Interviewer: The target is a carboxypeptidase regulatory-like domain-containing protein from Gemmataceae.

Target sequence: MTNRAMTDKRPLPKALGRMLGMGLLAGLLAAVGCAGERKPIVPVRGTIRFSDGQPLPAGTTLKFEPAEGRTGTATATVEAGGSFQAIHVSGRSGVEIGKYMVQVFPPREAEKEFYKYVSREAAEGSLIAEVREGTENLQLTLPKTGRSP

Starting binder: SELDGVDLSGYSLADKRAYQNRQQNYIEIELMQFFVREKNKEVAKMGGASEAAKDAVREQYKAAFFDELDKELKPFRREFRAKFLGEDGDADD

Backbone model:
């Protein structure tokens, strides 16, 4: 999604070029039937805000990075108002039961402004969430670094 | 290259590694979101299929995502170490 014209010599990213072939793989991948031990995936919804009570920018991505064991990652996109709903790396709605470090990644266009008020350590290393059955209102608070707008 | 024009002169080693980690996470997030979207399109076409069949597709897309992620991150890490960390390109990450 950029709205840039394609008449320029700006090539698609390498990853995006590889992704364009993925639509053809569904028929070839149907034979892979590997079922390992799996943790339940449960719905995870919540809100995230700064320590001053303001919501994070819409379009911010939360990454649920496993803190223990080998659960799969999940992401959520923060909506206007600070709400989010997580999606597992498999594409199912939710997160595997387990303990996570919730890492915060602002939209690339907001990155400079975001990091005026939030340290990298706070964004990537301060938020711990434990996901279990019934995790339907996860309330997260991201510390600001002591400056206000 | 994704690192063309990037200037990290004056960064400490720790700040260079933090920058590297952040860029790797953006790569992962963008790739995951792409695979999730493509998987959701494919599963949406499977009306009438069993949940087991849909789950098999989900697992195949998850495996493909991790394979593509490895293909993206290894060259990125190698280039980053060579350009900014003073290491050769053969170091394991």
């Amino acid at each position: 999604m950029t709205n840039r014209a394609m008449t320029d010599k700006r090539p698609l990213p390498k990853a995006l070029g590889r992704m364009l072939g993925m639509g053809l793989l569904a028929g070839l991948l149907a034979a892979v039937g590997c079922a390992g031990e799996r943790k339940p995936i449960v719905p995870v919804r919540g809100t995230i805000r700064f320590s001053d009570g303001q919501p994070l920018p819409a379009g911010t991505t939360l990454k649920f990075e496993p803190a223990e064991g080998r659960t799969g990652t999940a992401t959520a996109t923060v909506e206007a108002g600070g709400s989010f709903q997580a999606i597992h790396v498999s594409g199912r709605s939710g997160v595997e039961i387990g303990k996570y470090m919730v890492q915060v990644f602002p939209p690339r266009e907001a990155e400079k402004e975001f990091y005026k008020y939030v340290s990298r350590e706070a964004a990537e290393g301060s938020l711990i969430a434990e996901v279990r059955e019934g995790t339907e209102n996860l309330q997260l608070t991201l510390p600001k670094t002591g400056r206000s707008p | 290259s994704e690192l063309d024009g990037v200037d990290l002169s004056g960064y400490s080693l720790a700040d260079k590694r933090a920058y590297q980690n952040r860029q790797q996470n953006y790569i992962e997030i963008e790739l995951m979101q792409f695979f999730v979207r493509e998987k959701n399109k494919e599963v949406a076409k499977m009306g009438g299929a069993s949940e087991a069949a849909k789950d098999a597709v989900r697992e195949q897309y998850k495996a493909a995502f991790f394979d593509e992620l490895d293909k993206e991150l290894k060259p990125f890490r190698r280039e980053f170490r060579a350009k900014f960390l003073g290491e050769d390109g053969d170091a394991d990450d």

Designer: All structures and outcomes here are computed predictions, with no experiment behind them.

Interviewer: The first round mutates the binder with D55Q and E68N. What do the original residues touch?

Designer: Both sit in helix 2 and form salt bridges, D55 with target R92 and E68 with target R18. The variant is expected to be a far weaker binder, and has no reliable placement. Losing two charge pairs may be responsible, though their effects can't be separated.

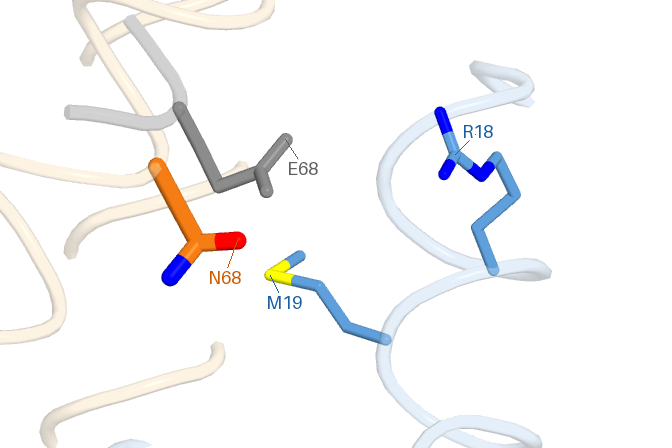
E68N near target R18 and M19, with the old side chain gray, the new one orange and target residues blue. These views use one predicted model apiece and draw its polar contacts as dashes; some don't hold up in repeat predictions, and the text doesn't count them.

Interviewer: What about E30I with K39R?

Designer: In helix 1, E30 pairs with target R108, and K39 hydrogen-bonds to the backbone of target G91. These mutations are predicted to destabilize the complex severely, leaving its arrangement uncertain. Isoleucine cannot form a salt bridge and arginine is bulkier than lysine; either could matter.

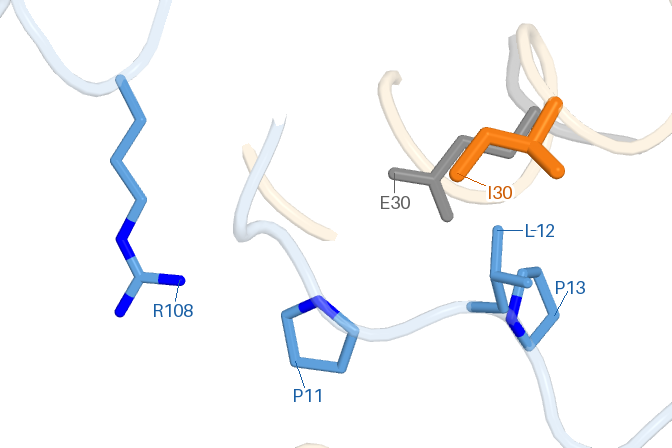
E30I near target L12 and R108.

Interviewer: And N25K with Y26W?

Designer: Both helix 1 residues lie against target F105. N25 also hydrogen-bonds to target K63, while Y26 meets target R108, E111 and the P106 backbone. The variant underperforms badly in silico, with no trustworthy binding mode. Lysine may repel K63, and tryptophan may not fit the tyrosine's site.

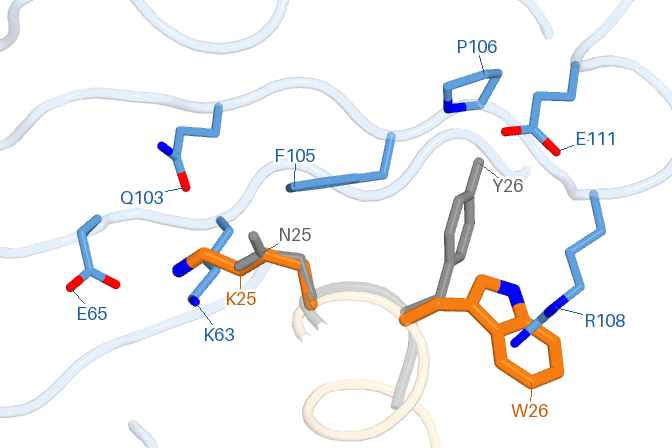
N25K and Y26W, laid onto the earlier pose, near target K63, F105 and P106.

Interviewer: What does E28N do alone?

Designer: It removes the helix 1 acid that pairs with target K63. The result is far inferior by the score and cannot be placed with confidence. With only one mutation involved, that negative charge looks important.

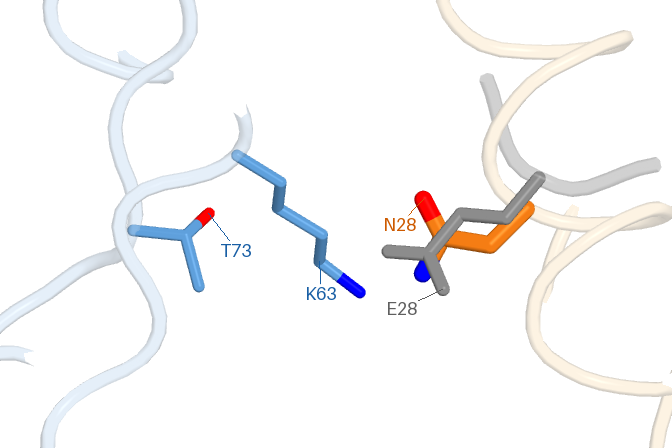
E28N near target K63 and T73.

Interviewer: How does E42D fare?

Designer: E42, in helix 1, has no lasting contact with the target. Predicted stability is about unchanged. The binder repositions, but aspartate finds no partner either, which probably explains the indifference.

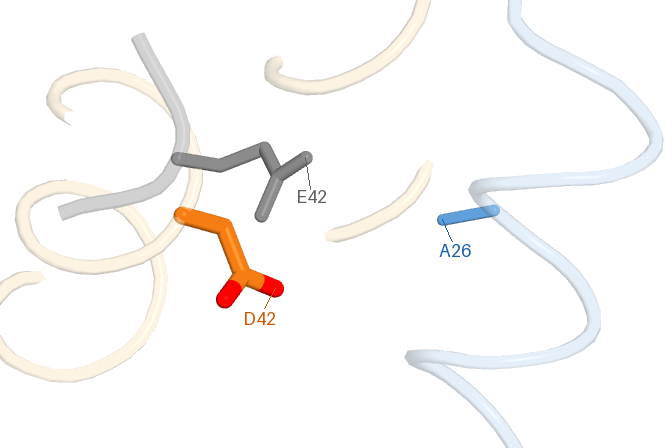
E42D near target A26.

Interviewer: What happens with Q23R?

Designer: Q23, in helix 1, only grazes target R108. The variant is expected to be a much stronger binder and becomes the template. The binder settles differently, and R23 forms a salt bridge with target E111, apparently outweighing any repulsion from nearby R108.

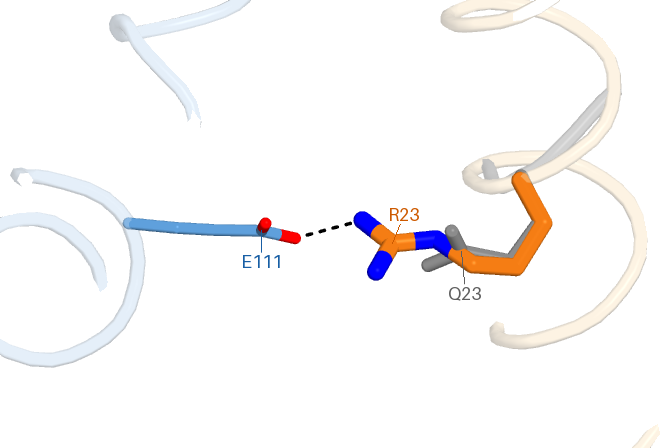
Q23R near target E111, with the old binder laid onto the new pose.

Interviewer: Suppose that template gets D55Q and K62F.

Designer: D55 pairs with target R92, and K62, also in helix 2, rests against target V89 and S90. The variant underperforms in silico. Q55 still touches R92 without the charge pairing, and F62 extends to target G91. However, the binder moves, its R22 leaving target F105 and its V36 leaving G91, which may cost more than the ring adds.

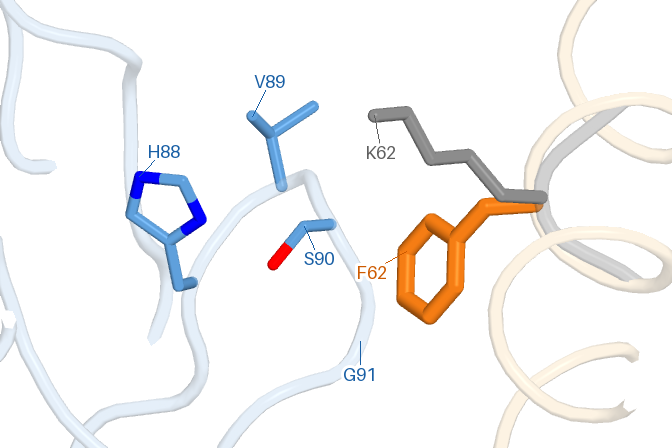
K62F near target V89, S90 and G91, with the old binder laid onto the new pose.

Interviewer: How about F35Y with K39V?

Designer: F35, in helix 1, has no steady partner, while K39 bonds to the target's G91 backbone. The pair is predicted to stabilize the complex and gives the new template. Y35 meets target M19, and V39 only brushes target S90 and G91. Binder N40 takes over the backbone bond, while binder M32 and V36 gain target T73 and V89, respectively. A snugger fit seems likely, but neither mutation can take sole credit.

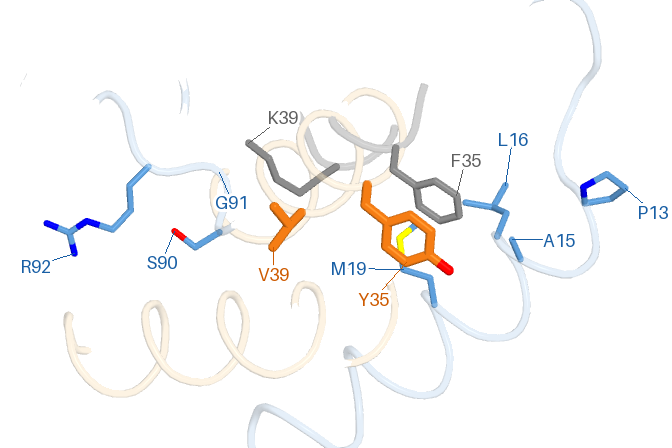
F35Y and K39V near target M19, S90 and G91.

Interviewer: What comes of A52E and K71A?

Designer: In helix 2, A52 skims target A30, and K71 sits near the similarly charged target R18. The variant is level with the template by the score. Neither replacement holds a contact, and relieving that possible repulsion brings no evident benefit.

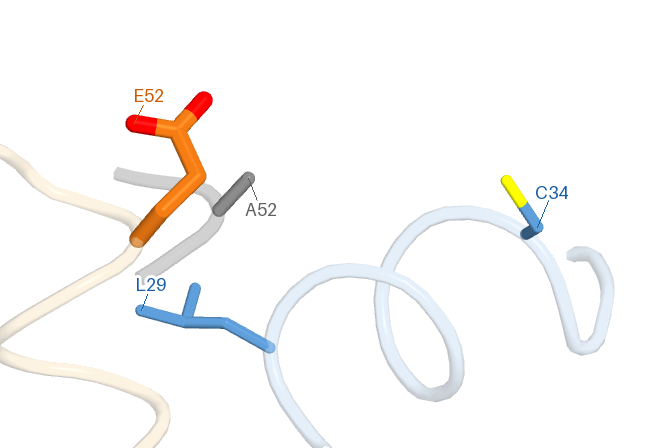
A52E near target L29 and C34.

Interviewer: And E28R with N40D?

Designer: E28 pairs with target K63, close to target E65, and N40 holds the G91 backbone from helix 1. A far weaker binder is expected. R28 puts a positive charge beside K63, D40 loses its contact, and binder R58 loses its backbone bond to target S90. The charge reversal is a likely culprit, given E28N, though N40D may contribute.

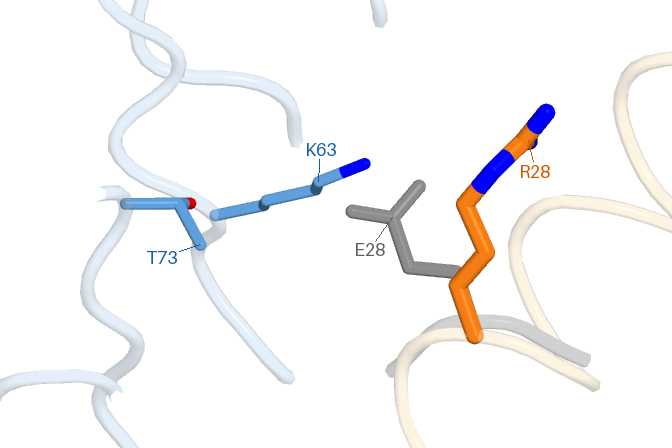
E28R near target K63 and T73.

Interviewer: What does A56V change?

Designer: A56, in helix 2, leans on target A30. The variant performs comparably in silico. The binder shifts and valine meets target G27 instead, seemingly swapping one small contact for another.

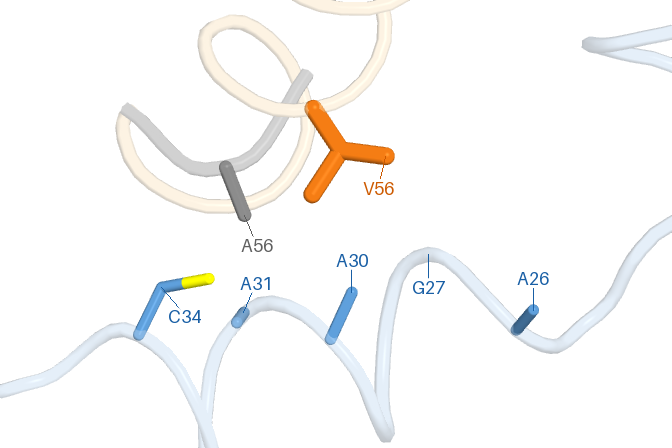
A56V near target G27 and A30.

Interviewer: And A53I, one turn away?

Designer: A53 makes only glancing contact with target A30. Predicted binding stays about the same. Isoleucine finds no steady partner, so its extra bulk probably goes unused.

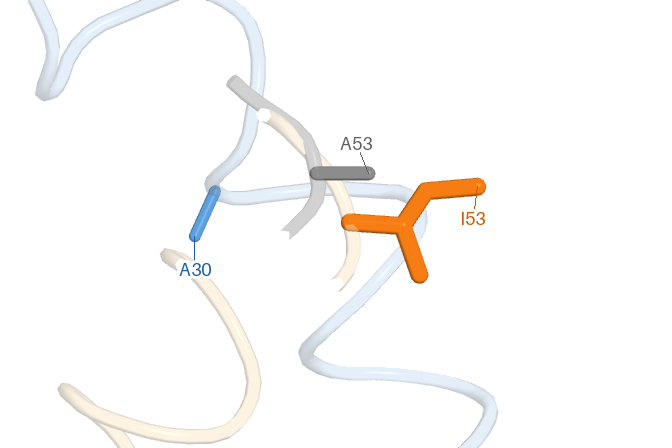
A53I near target A30.

Interviewer: What if E28D and E59D shorten two acids?

Designer: E28 pairs with target K63, and E59, in helix 2, with target R38. The score hardly distinguishes this from the template. D28 keeps its salt bridge, whereas D59 loses its own. That suggests charge matters more than length at 28, and that the R38 pairing is dispensable.

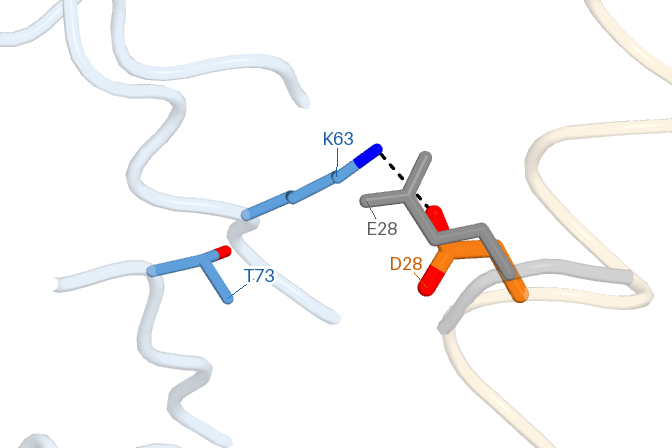
E28D near target K63 and T73.

Interviewer: How do S1D and V57M do?

Designer: S1, in the N-terminal loop, has no regular partner, and V57, in helix 2, brushes target G23 and G27. The complex is predicted to be similarly stable. Neither new residue engages the target, so both positions look peripheral.

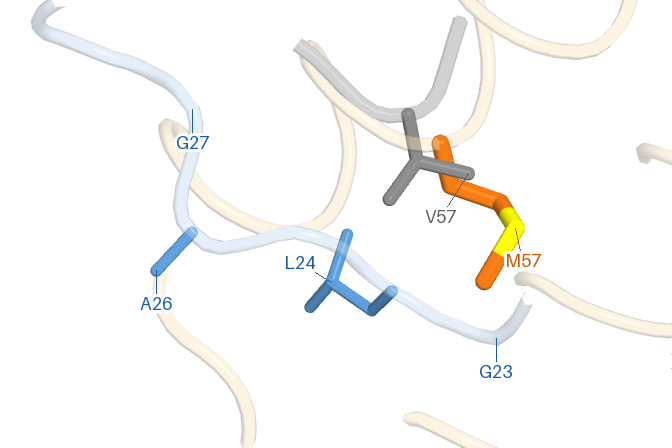
V57M near target G23 and G27.

Interviewer: What about E2L with Q60R?

Designer: Loop residue E2 pairs with target R108. Q60, in helix 2, touches target A26 and hydrogen-bonds to the target's M22 backbone. In silico, it is roughly a tie. The binder shifts, L2 loses contact and R60 just reaches target L24. The contacts don't explain why those losses cost nothing.

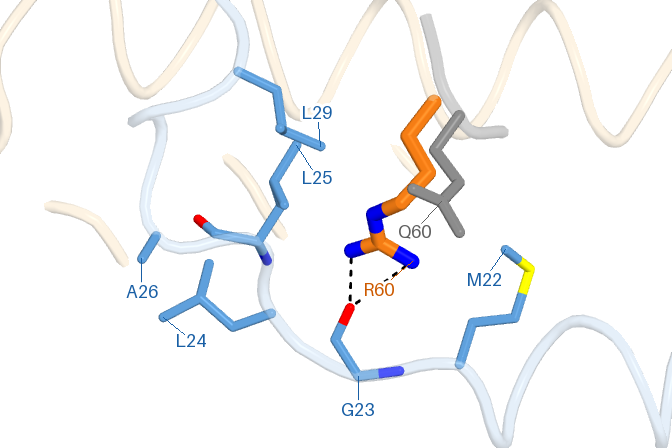
Q60R near target M22, L24 and A26.

Interviewer: And D55A with F66W?

Designer: D55 pairs with target R92, and F66, in helix 2, lies against target V89. The variant is expected to bind about as well as the template. A55 hardly reaches R92, but W66 adds target R70 and T73, and binder D70 pairs with R70. These gains may offset the lost bridge, or it may matter little.

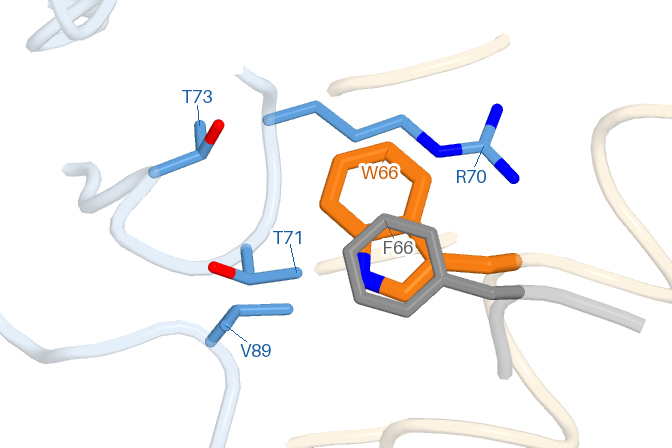
F66W near target R70, T73 and V89.

Interviewer: What does S1T do?

Designer: It replaces the unengaged N-terminal serine. By the score, little changes. The binder adjusts its position, but threonine stays unengaged too, as might be expected of a loose chain end.

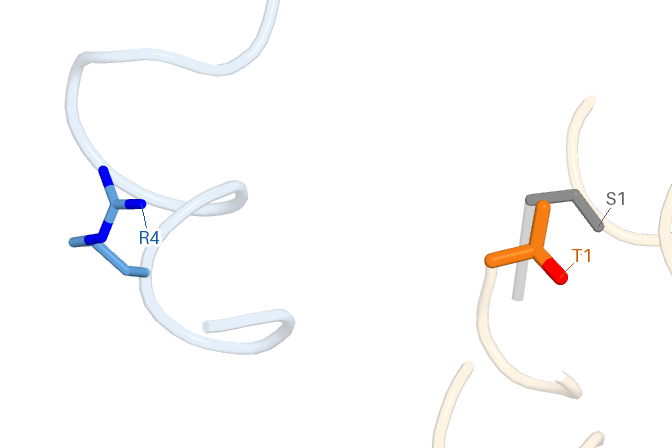
S1T near target R4.

Interviewer: And E38L?

Designer: E38, in helix 1, rests against target L16. The mutation is predicted to leave stability much as it is. Leucine loses that contact despite being hydrophobic, suggesting it contributes little.

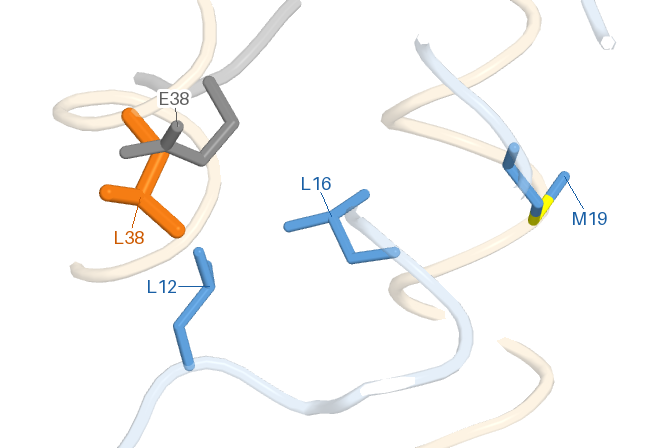
E38L near target L12, L16 and M19.

Interviewer: Which design comes out best overall?

Designer: The template carrying Q23R, F35Y and K39V. It far outperforms the start in silico, and its interface is confidently predicted.

Final binder: SELDGVDLSGYSLADKRAYQNRRQNYIEIELMQFYVREVNKEVAKMGGASEAAKDAVREQYKAAFFDELDKELKPFRREFRAKFLGEDGDADD

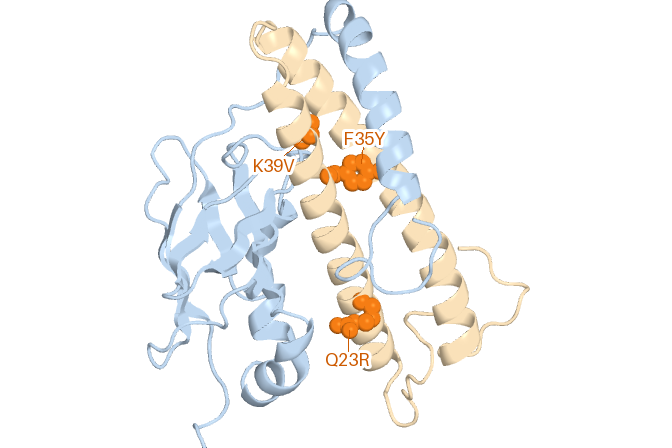
The final complex, with the target pale blue, the binder pale orange and the mutated side chains as orange spheres.

Interviewer: So what does this target want from a binder?

Designer: The predictions most clearly favor two charges on helix 1: an acid at 28 for target K63, and arginine at 23 for target E111. They also support keeping N25 and Y26 against target F105, and E30 beside target R108, though those changed only in paired mutations.

Farther along, they favor Y35 against target M19 together with the compact V39, with N40 bonding to the target's G91 backbone. Hydrophobic binder residues M32, V36, F65 and F66 surround target V89, and tryptophan is tolerated at 66 alongside D55A.

Avoid neutralizing or reversing the charge at 28, and be wary of the pairs N25K/Y26W, E30I/K39R, D55Q/E68N and D55Q/K62F. The substitutions at the N-terminus and at outlying positions such as 42, 53 and 57 offer no predicted gain.